The target is a DUF1428 domain-containing protein from Nitrososphaera.

Target sequence: MNNNNKTESAAQKTTATTSSSSHLEAFLYRVPKKNHDAVAQNLKQFVPWFEKQGVRIEYYQLGNYKIMEGIDGIAKTLSAGEDEDIWMELQYFRDYKHCEDAYAKMMQDKSIEQLGKEFFGLITQGTSLVNGRFNRLRV

Starting minibinder sequence: SVPEARRRLVALLLALAQRLQREGKLTAVDVSMSAYFVNNFVGAGGPDEEALEHGFSEEEKLARLRRRAELLRTIILRVAASR

The predicted pose of the binder on its target:
């Protein structure tokens, strides 16, 4: 009885790790619909670089769901036009020091610099990119 | 003070990027990218960052700030040269 539960649980648990992240950098930006595939391809090239820094990174596109009456959705708040989508990027760091170190390295890396220039050229320019800097709540 | 130095360094770096743009050495995209990093890497501050620096002398805080600003200045100039 104990052997069956232990064996199956142990095997399934060997791949699970709990990430301990206390700092999150969140970004929301407008992406012209015509640039969807180009931005996605650009972002795919960032993933291995961030993973090498120990940074988990995730990307989401704002879904086309009905928003409750009387509440503005993110697309309106960010002034997205009909030819634009809203994307969200989440970068998870151990702490703020890790974020600071990773960003310093990113700015010195010529290959990442070029990807960044491409990214900024493909998203809607101006005030379309917003950033939130979050500390993990203990809950 | 550190907040005054921070504001001054941000202004100097943004003015550099804008001048290079007027000279045709940086595109609007280059300036947008530079402004993002200047504001988030040099301009970012506030109580949470200051708490992480608890125990640093004012001179140590200024040295970190100047080092980050110099890094960005070097990058901005490198981007302009590679145009």
């Amino acid at each position: 009885m104990n052997n069956n539960n232990k064996t199956e649980s142990a095997a399934q648990k060997t791949t699970a790790t709990t990430s301990s992240s206390s700092h999150l950098e969140a970004f929301l930006y407008r992406v012209p619909k015509k640039n969807h595939d180009a931005v996605a391809q650009n972002l795919k090239q960032f993933v291995p670089w961030f993973e090498k820094q120990g940074v988990r990174i995730e990307y989401y596109q704002l879904g086309n769901y009905k928003i409750m009456e009387g509440i503005d959705g993110i697309a309106k708040t960010l002034s997205a036009g009909e030819d634009e989508d809203i994307w969200m990027e989440l970068q998870y760091f151990r702490d703020y020091k890790h974020c600071e170190d990773a960003y310093a390295k990113m700015m010195q890396d010529k290959s990442i610099e070029q990807l960044g220039k491409e990214f900024f050229g493909l998203i809607t320019q101006g005030t379309s990119l917003v950033n939130g800097r979050f500390n993990r709540l203990r809950v | 003070s550190v907040p005054e130095a921070r504001r001054r360094l941000v202004a100097l770096l943004l003015a550099l990027a804008q001048r290079l743009q007027r000279e045709g050495k940086l595109t609007a995209v280059d300036v947008s990218m530079s402004a993002y990093f200047v504001n988030n890497f040099v301009g970012a501050g506030g109580p949470d960052e200051e708490a992480l620096e608890h125990g640093f002398s004012e001179e140590e805080k200024l040295a970190r700030l100047r080092r980050r600003a110099e890094l960005l200045r070097t990058i901005i100039l490198r981007v302009a040269a590679s145009r």

All structures and outcomes here are computed predictions, plausible but not checked by experiment.

## Positions 32 and 71

With tyrosine in place of Ser32 and glutamine in place of Leu71, the binder scores below the starting design, which remains the running best. Neither design is placed reliably on the target, so contacts cannot explain the effect of these mutations in helices 2 and 4.

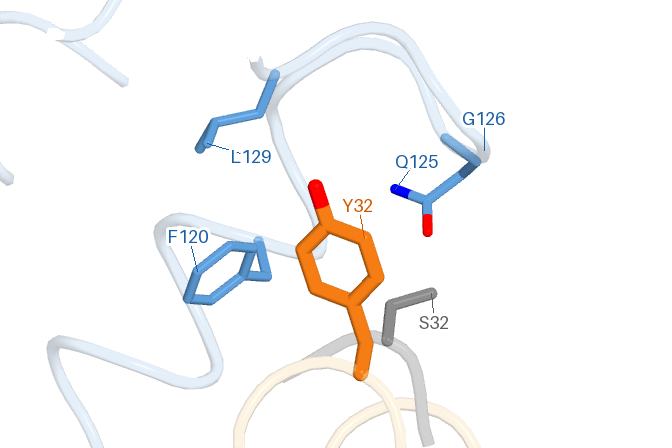
Tyrosine (orange) in place of Ser32 (gray), with target residues Phe120, Gln125, Gly126 and Leu129 in blue. Each close-up shows one of several predicted models, with close polar atoms joined by dashes; the discussion ignores those that don't recur across predictions.

## Position 68

Lysine in place of Arg68, in helix 4, makes a far better predicted binder and becomes the running best. The complex now has a well-defined arrangement, with Lys68 forming a salt bridge to target Glu100. Arginine is also positive, so charge alone does not explain the gain.

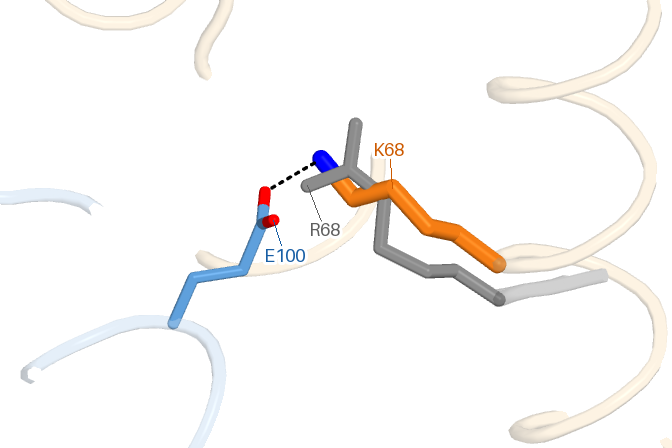
Lysine in place of Arg68, with target Glu100.

## Positions 29 and 52

A variant with tyrosine in place of Val29 and phenylalanine in place of Leu52 scores far below the running best. Val29 in helix 2 rests against target Lys117, Phe120 and Gly121, and Leu52 in helix 3 against target Tyr96 and Lys97. The variant has no dependable placement, perhaps because one or both rings are too bulky.

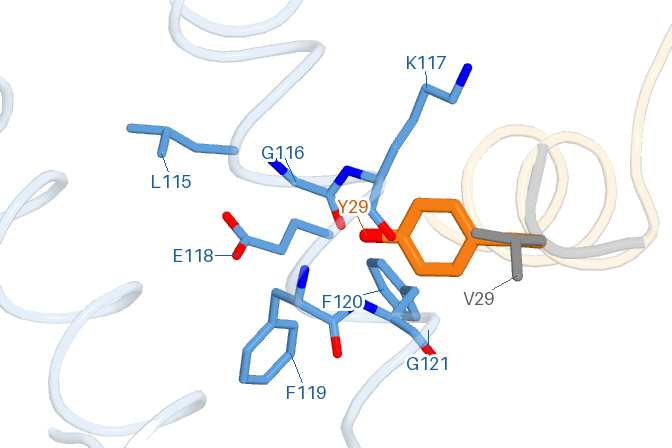
Tyrosine in place of Val29, overlaid on the earlier design's pose, with target Lys117, Phe120 and Gly121.

## Position 49

Phenylalanine in place of Glu49, in helix 3, gives a far poorer predicted binder. Glu49 lies near target Glu100, another negative residue, yet replacing it leaves the binding mode uncertain. The contacts do not explain this loss.

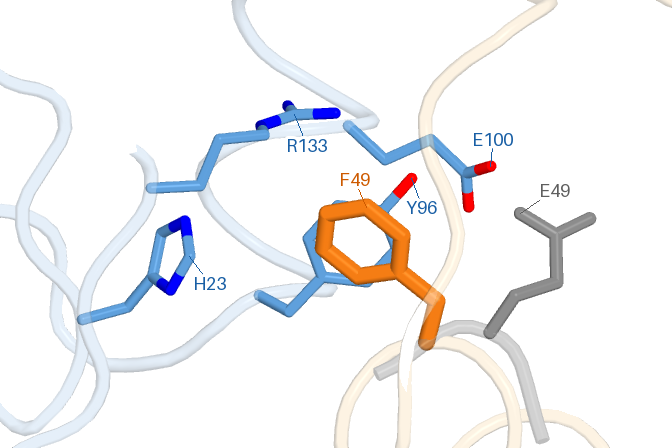
Phenylalanine in place of Glu49, with target His23, Tyr96, Glu100 and Arg133.

## Position 37

With isoleucine in place of Phe37, the design falls far below the running best. Phe37 in helix 2 lies against target Met106 and Met107, whereas the variant has no clear docking position. Methionines pack well against aromatic rings, and the smaller, branched isoleucine probably cannot fill the same space.

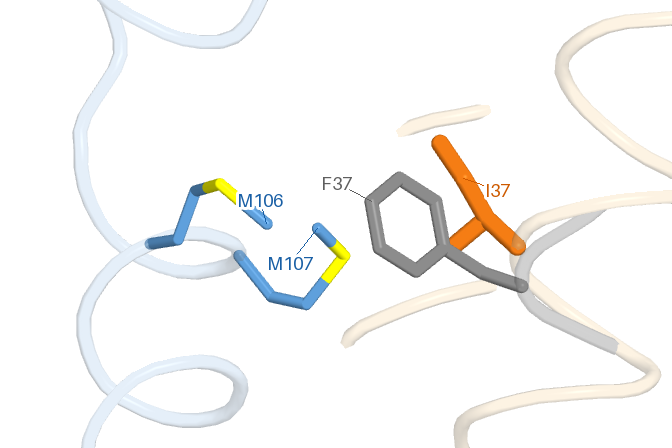
Isoleucine in place of Phe37, with target Met106 and Met107.

## Positions 41 and 78

Glycine in place of Phe41, together with glutamate in place of Arg78, yields a much poorer predicted binder. Phe41 in helix 2 covers target Glu100, Ala104 and Met107, while Arg78 in helix 4 touches target Lys110 and forms a salt bridge with Glu113. The variant cannot be placed with confidence; the lost ring, glycine's weak helix propensity and the reversed charge could each contribute.

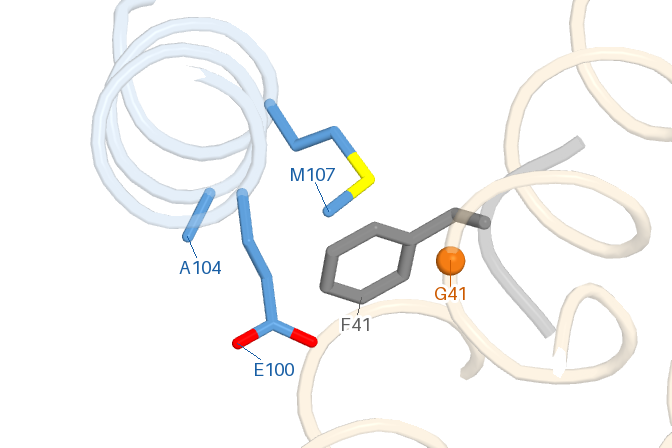
Glycine in place of Phe41, with target Glu100, Ala104 and Met107.

## Positions 30 and 83

This variant has methionine in place of Asp30 and lysine in place of Arg83, and scores far below the running best. In helix 2, Met30 still touches target Lys117 but loses aspartate's salt bridge to it. Loop residue Arg83 sits near that same lysine, whereas Lys83 makes no lasting contact. Binder Arg78 also comes close to the like charge of target Lys110. The lost salt bridge is a plausible cause, though neither mutation is tested alone.

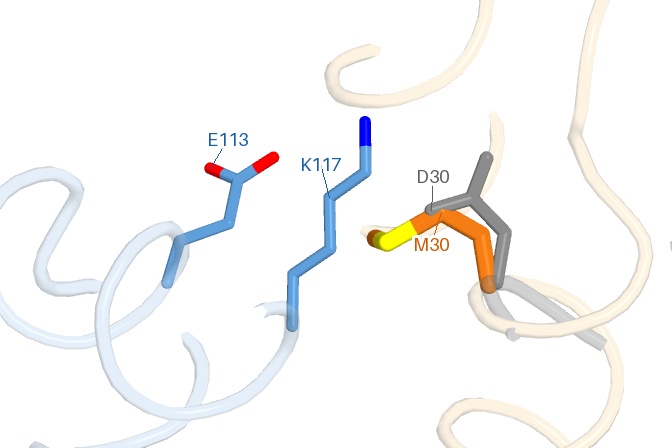
Methionine in place of Asp30, with target Glu113 and Lys117.

## Position 48

Leucine in place of Asp48 makes a far poorer predicted binder. Asp48 in helix 3 sits against target Tyr96 and hydrogen-bonds to target Asn135. Leucine's side chain cannot make that bond, which may be why the variant lacks a reliable placement.

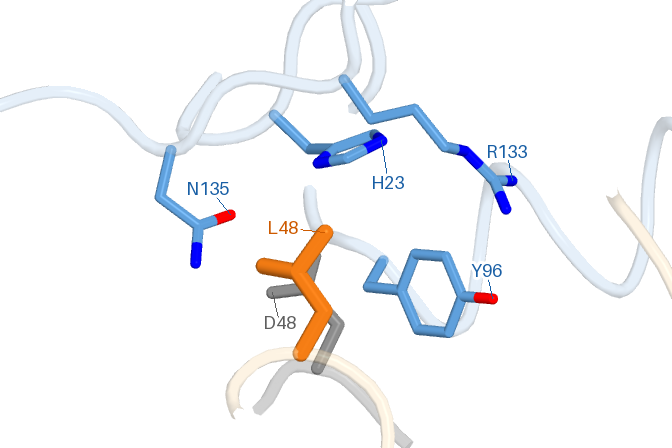
Leucine in place of Asp48, with target His23, Tyr96, Arg133 and Asn135.

## Position 52

The variant with glutamine in place of Leu52 scores below the running best. Both side chains lie against target Tyr96 and Lys97, so the contacts leave the drop unexplained.

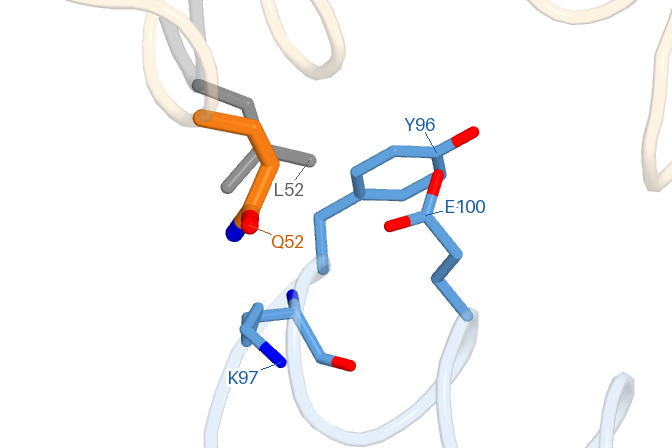
Glutamine in place of Leu52, with target Tyr96, Lys97 and Glu100.

## Position 78

With isoleucine in place of Arg78, the design is a poorer predicted binder. Arginine's packing against target Lys110 and its salt bridge to target Glu113 disappear, and isoleucine makes no consistent contact. Reach and positive charge both seem useful here.

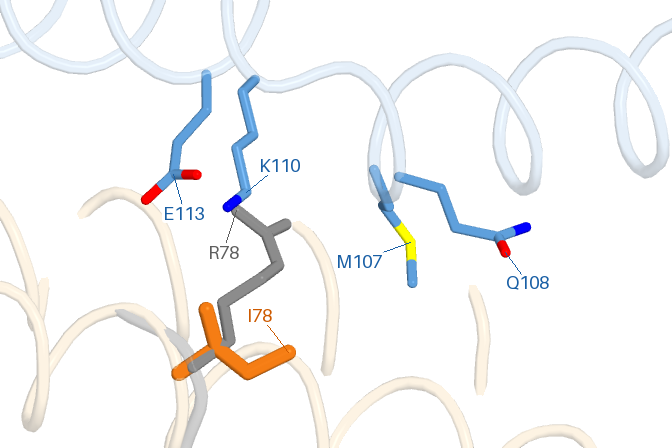
Isoleucine in place of Arg78, with target Met107, Gln108, Lys110 and Glu113.

## Position 64

Threonine in place of Arg64, in helix 4, scores far below the running best. The short, neutral side chain gives up a salt bridge to target Glu100 and finds no stable partner. Binder Asp48 and Leu52 also lose packing against target Tyr96 and Lys97, respectively, suggesting that the bridge helps seat helix 3.

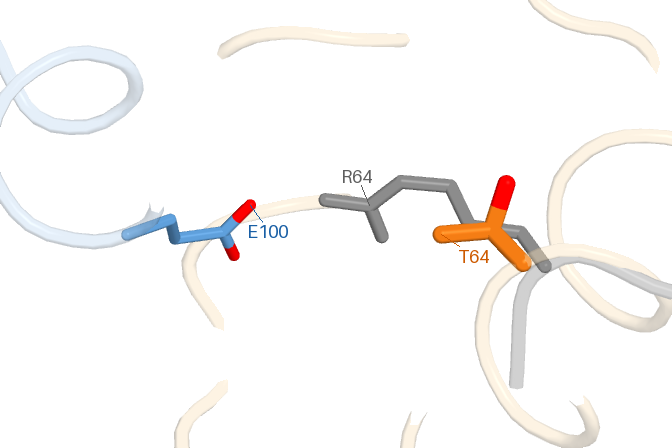
Threonine in place of Arg64, with target Glu100.

## Position 30

Tryptophan in place of Asp30 produces a much poorer predicted binder. The ring cannot replace the salt bridge to target Lys117, and the binding mode becomes uncertain. Together with the methionine variant, this suggests that the negative charge matters.

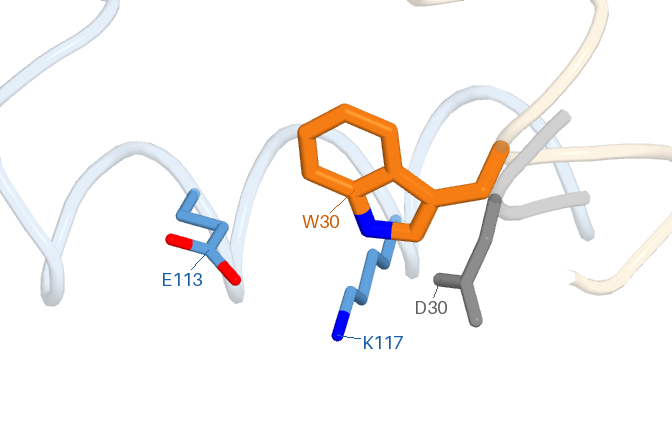
Tryptophan in place of Asp30, with target Glu113 and Lys117.

## Position 75

Phenylalanine in place of Ile75, in helix 4, scores far above the running best and is carried forward with Lys68. Both residues touch target Met107, but the broad ring may cover it more fully. Binder Phe41 also gains contact with target Tyr103, and binder Arg83 no longer lies near the like charge of target Lys117.

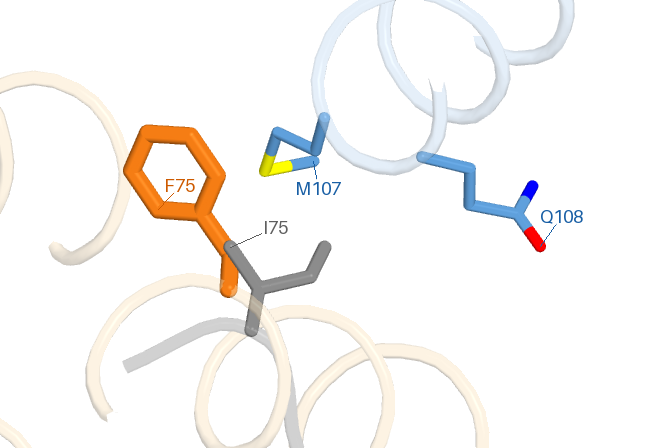
Phenylalanine in place of Ile75, with target Met107 and Gln108.

## Positions 41 and 72

Combining tyrosine in place of Phe41 with valine in place of Leu72 gives a better predicted binder, and both mutations join the running best. Tyr41 keeps the ring's contacts with target Tyr103, Ala104 and Met107 and also reaches Glu100. In helix 4, Val72 settles against target Met107, which leucine only grazes. Either mutation, or both, may account for the gain.

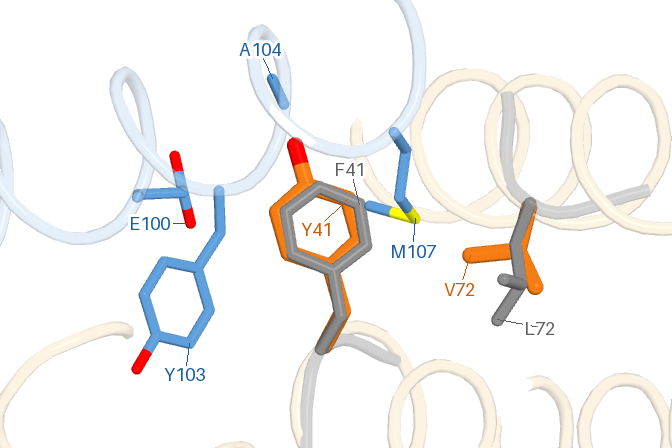
Tyrosine in place of Phe41 and valine in place of Leu72, with target Glu100, Tyr103, Ala104 and Met107.

## Positions 52 and 71

With glutamate in place of Leu52 and isoleucine in place of Leu71, the variant scores about level with the running best and is not kept. Glu52 still meets target Tyr96 and Lys97 but brings negative charge near Glu100. Ile71 retains target Ala104 and Met107 while losing Gln108. A new hydrogen bond from binder Glu49 to target Tyr96 may offset these costs.

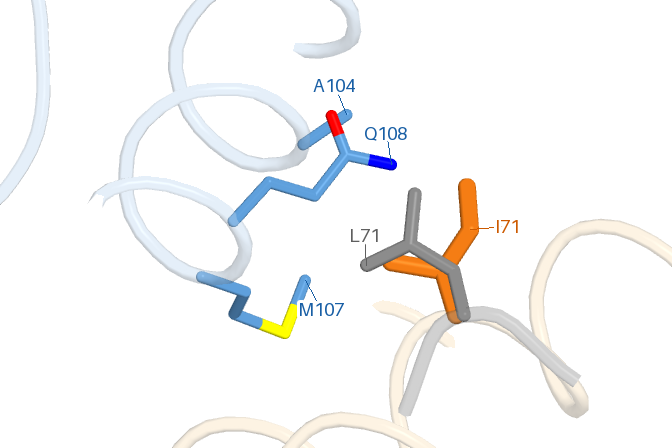
Isoleucine in place of Leu71, with target Ala104, Met107 and Gln108.

## Position 48 again

Serine in place of Asp48 makes a comparable predicted binder, and the running best is unchanged. Serine preserves both the packing against target Tyr96 and the hydrogen bond to target Asn135. Set beside the leucine variant, this suggests that a small hydrogen-bonding side chain matters more than charge.

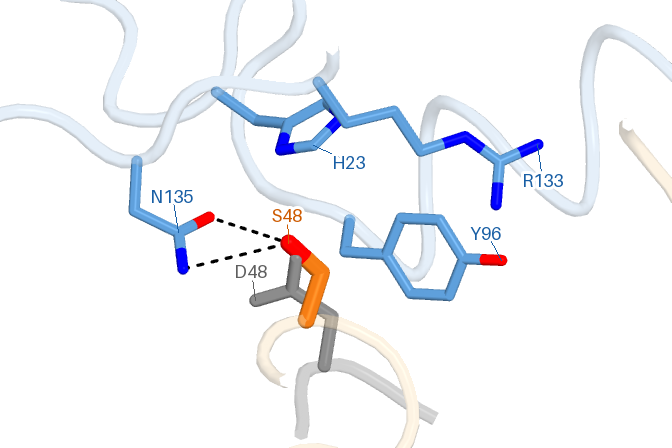
Serine in place of Asp48, with target His23, Tyr96, Arg133 and Asn135.

## Positions 52 and 71 again

Valine in place of Leu52, paired with asparagine in place of Leu71, scores below the running best. Val52 keeps contact with target Tyr96 and Lys97, but Asn71 only brushes target Met107, where leucine covers Ala104, Met107 and Gln108. Binder Ser82 loses its hydrogen bond to target Glu113, although new contacts form elsewhere. Lost hydrophobic packing at position 71 is a likely cause, but that mutation is not isolated.

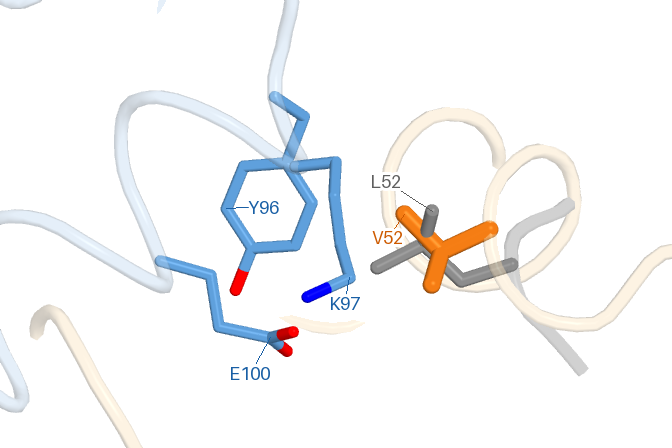
Valine in place of Leu52, with target Tyr96, Lys97 and Glu100.

## What the predictions favor

The overall best design carries Tyr41, Lys68, Val72 and Phe75. It is a far better predicted binder than the start, with a confidently modelled interface.

Final sequence: SVPEARRRLVALLLALAQRLQREGKLTAVDVSMSAYFVNNYVGAGGPDEEALEHGFSEEEKLARLRRKAELVRTFILRVAASR

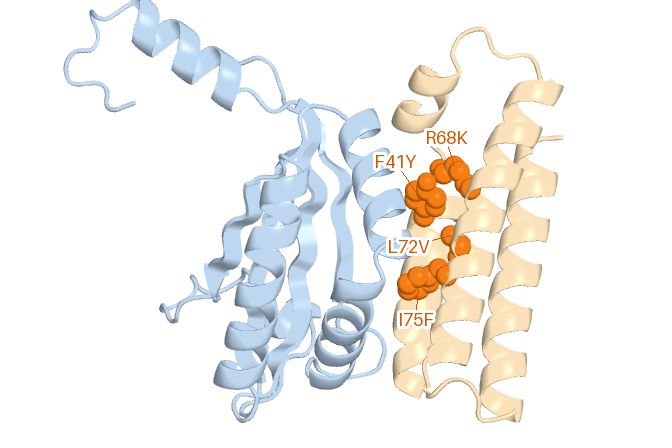
The final complex, with the target pale blue, the binder pale orange and side chains that differ from the start as orange spheres.

The predictions favor a hydrophobic cluster around target Met107, with aromatic rings at binder positions 37, 41 and 75 and aliphatic side chains at 71 and 72. Binder Val29, Met33 and Tyr36 cover a second patch around target Phe120.

Around this core, they favor complementary charges: binder Arg64 and Lys68 for target Glu100, binder Arg78 for target Glu113, and binder Asp30 for target Lys117. In helix 3, aspartate or serine suits position 48, and no tested replacement improves on Glu49 or Leu52.

They disfavor removing those salt bridges, shrinking the ring at 37, putting hydrophobic residues at 30, 48 or 49, and adding rings at 29 and 52 together. Polar amides at 71 also look unfavorable, though they appear only alongside other mutations.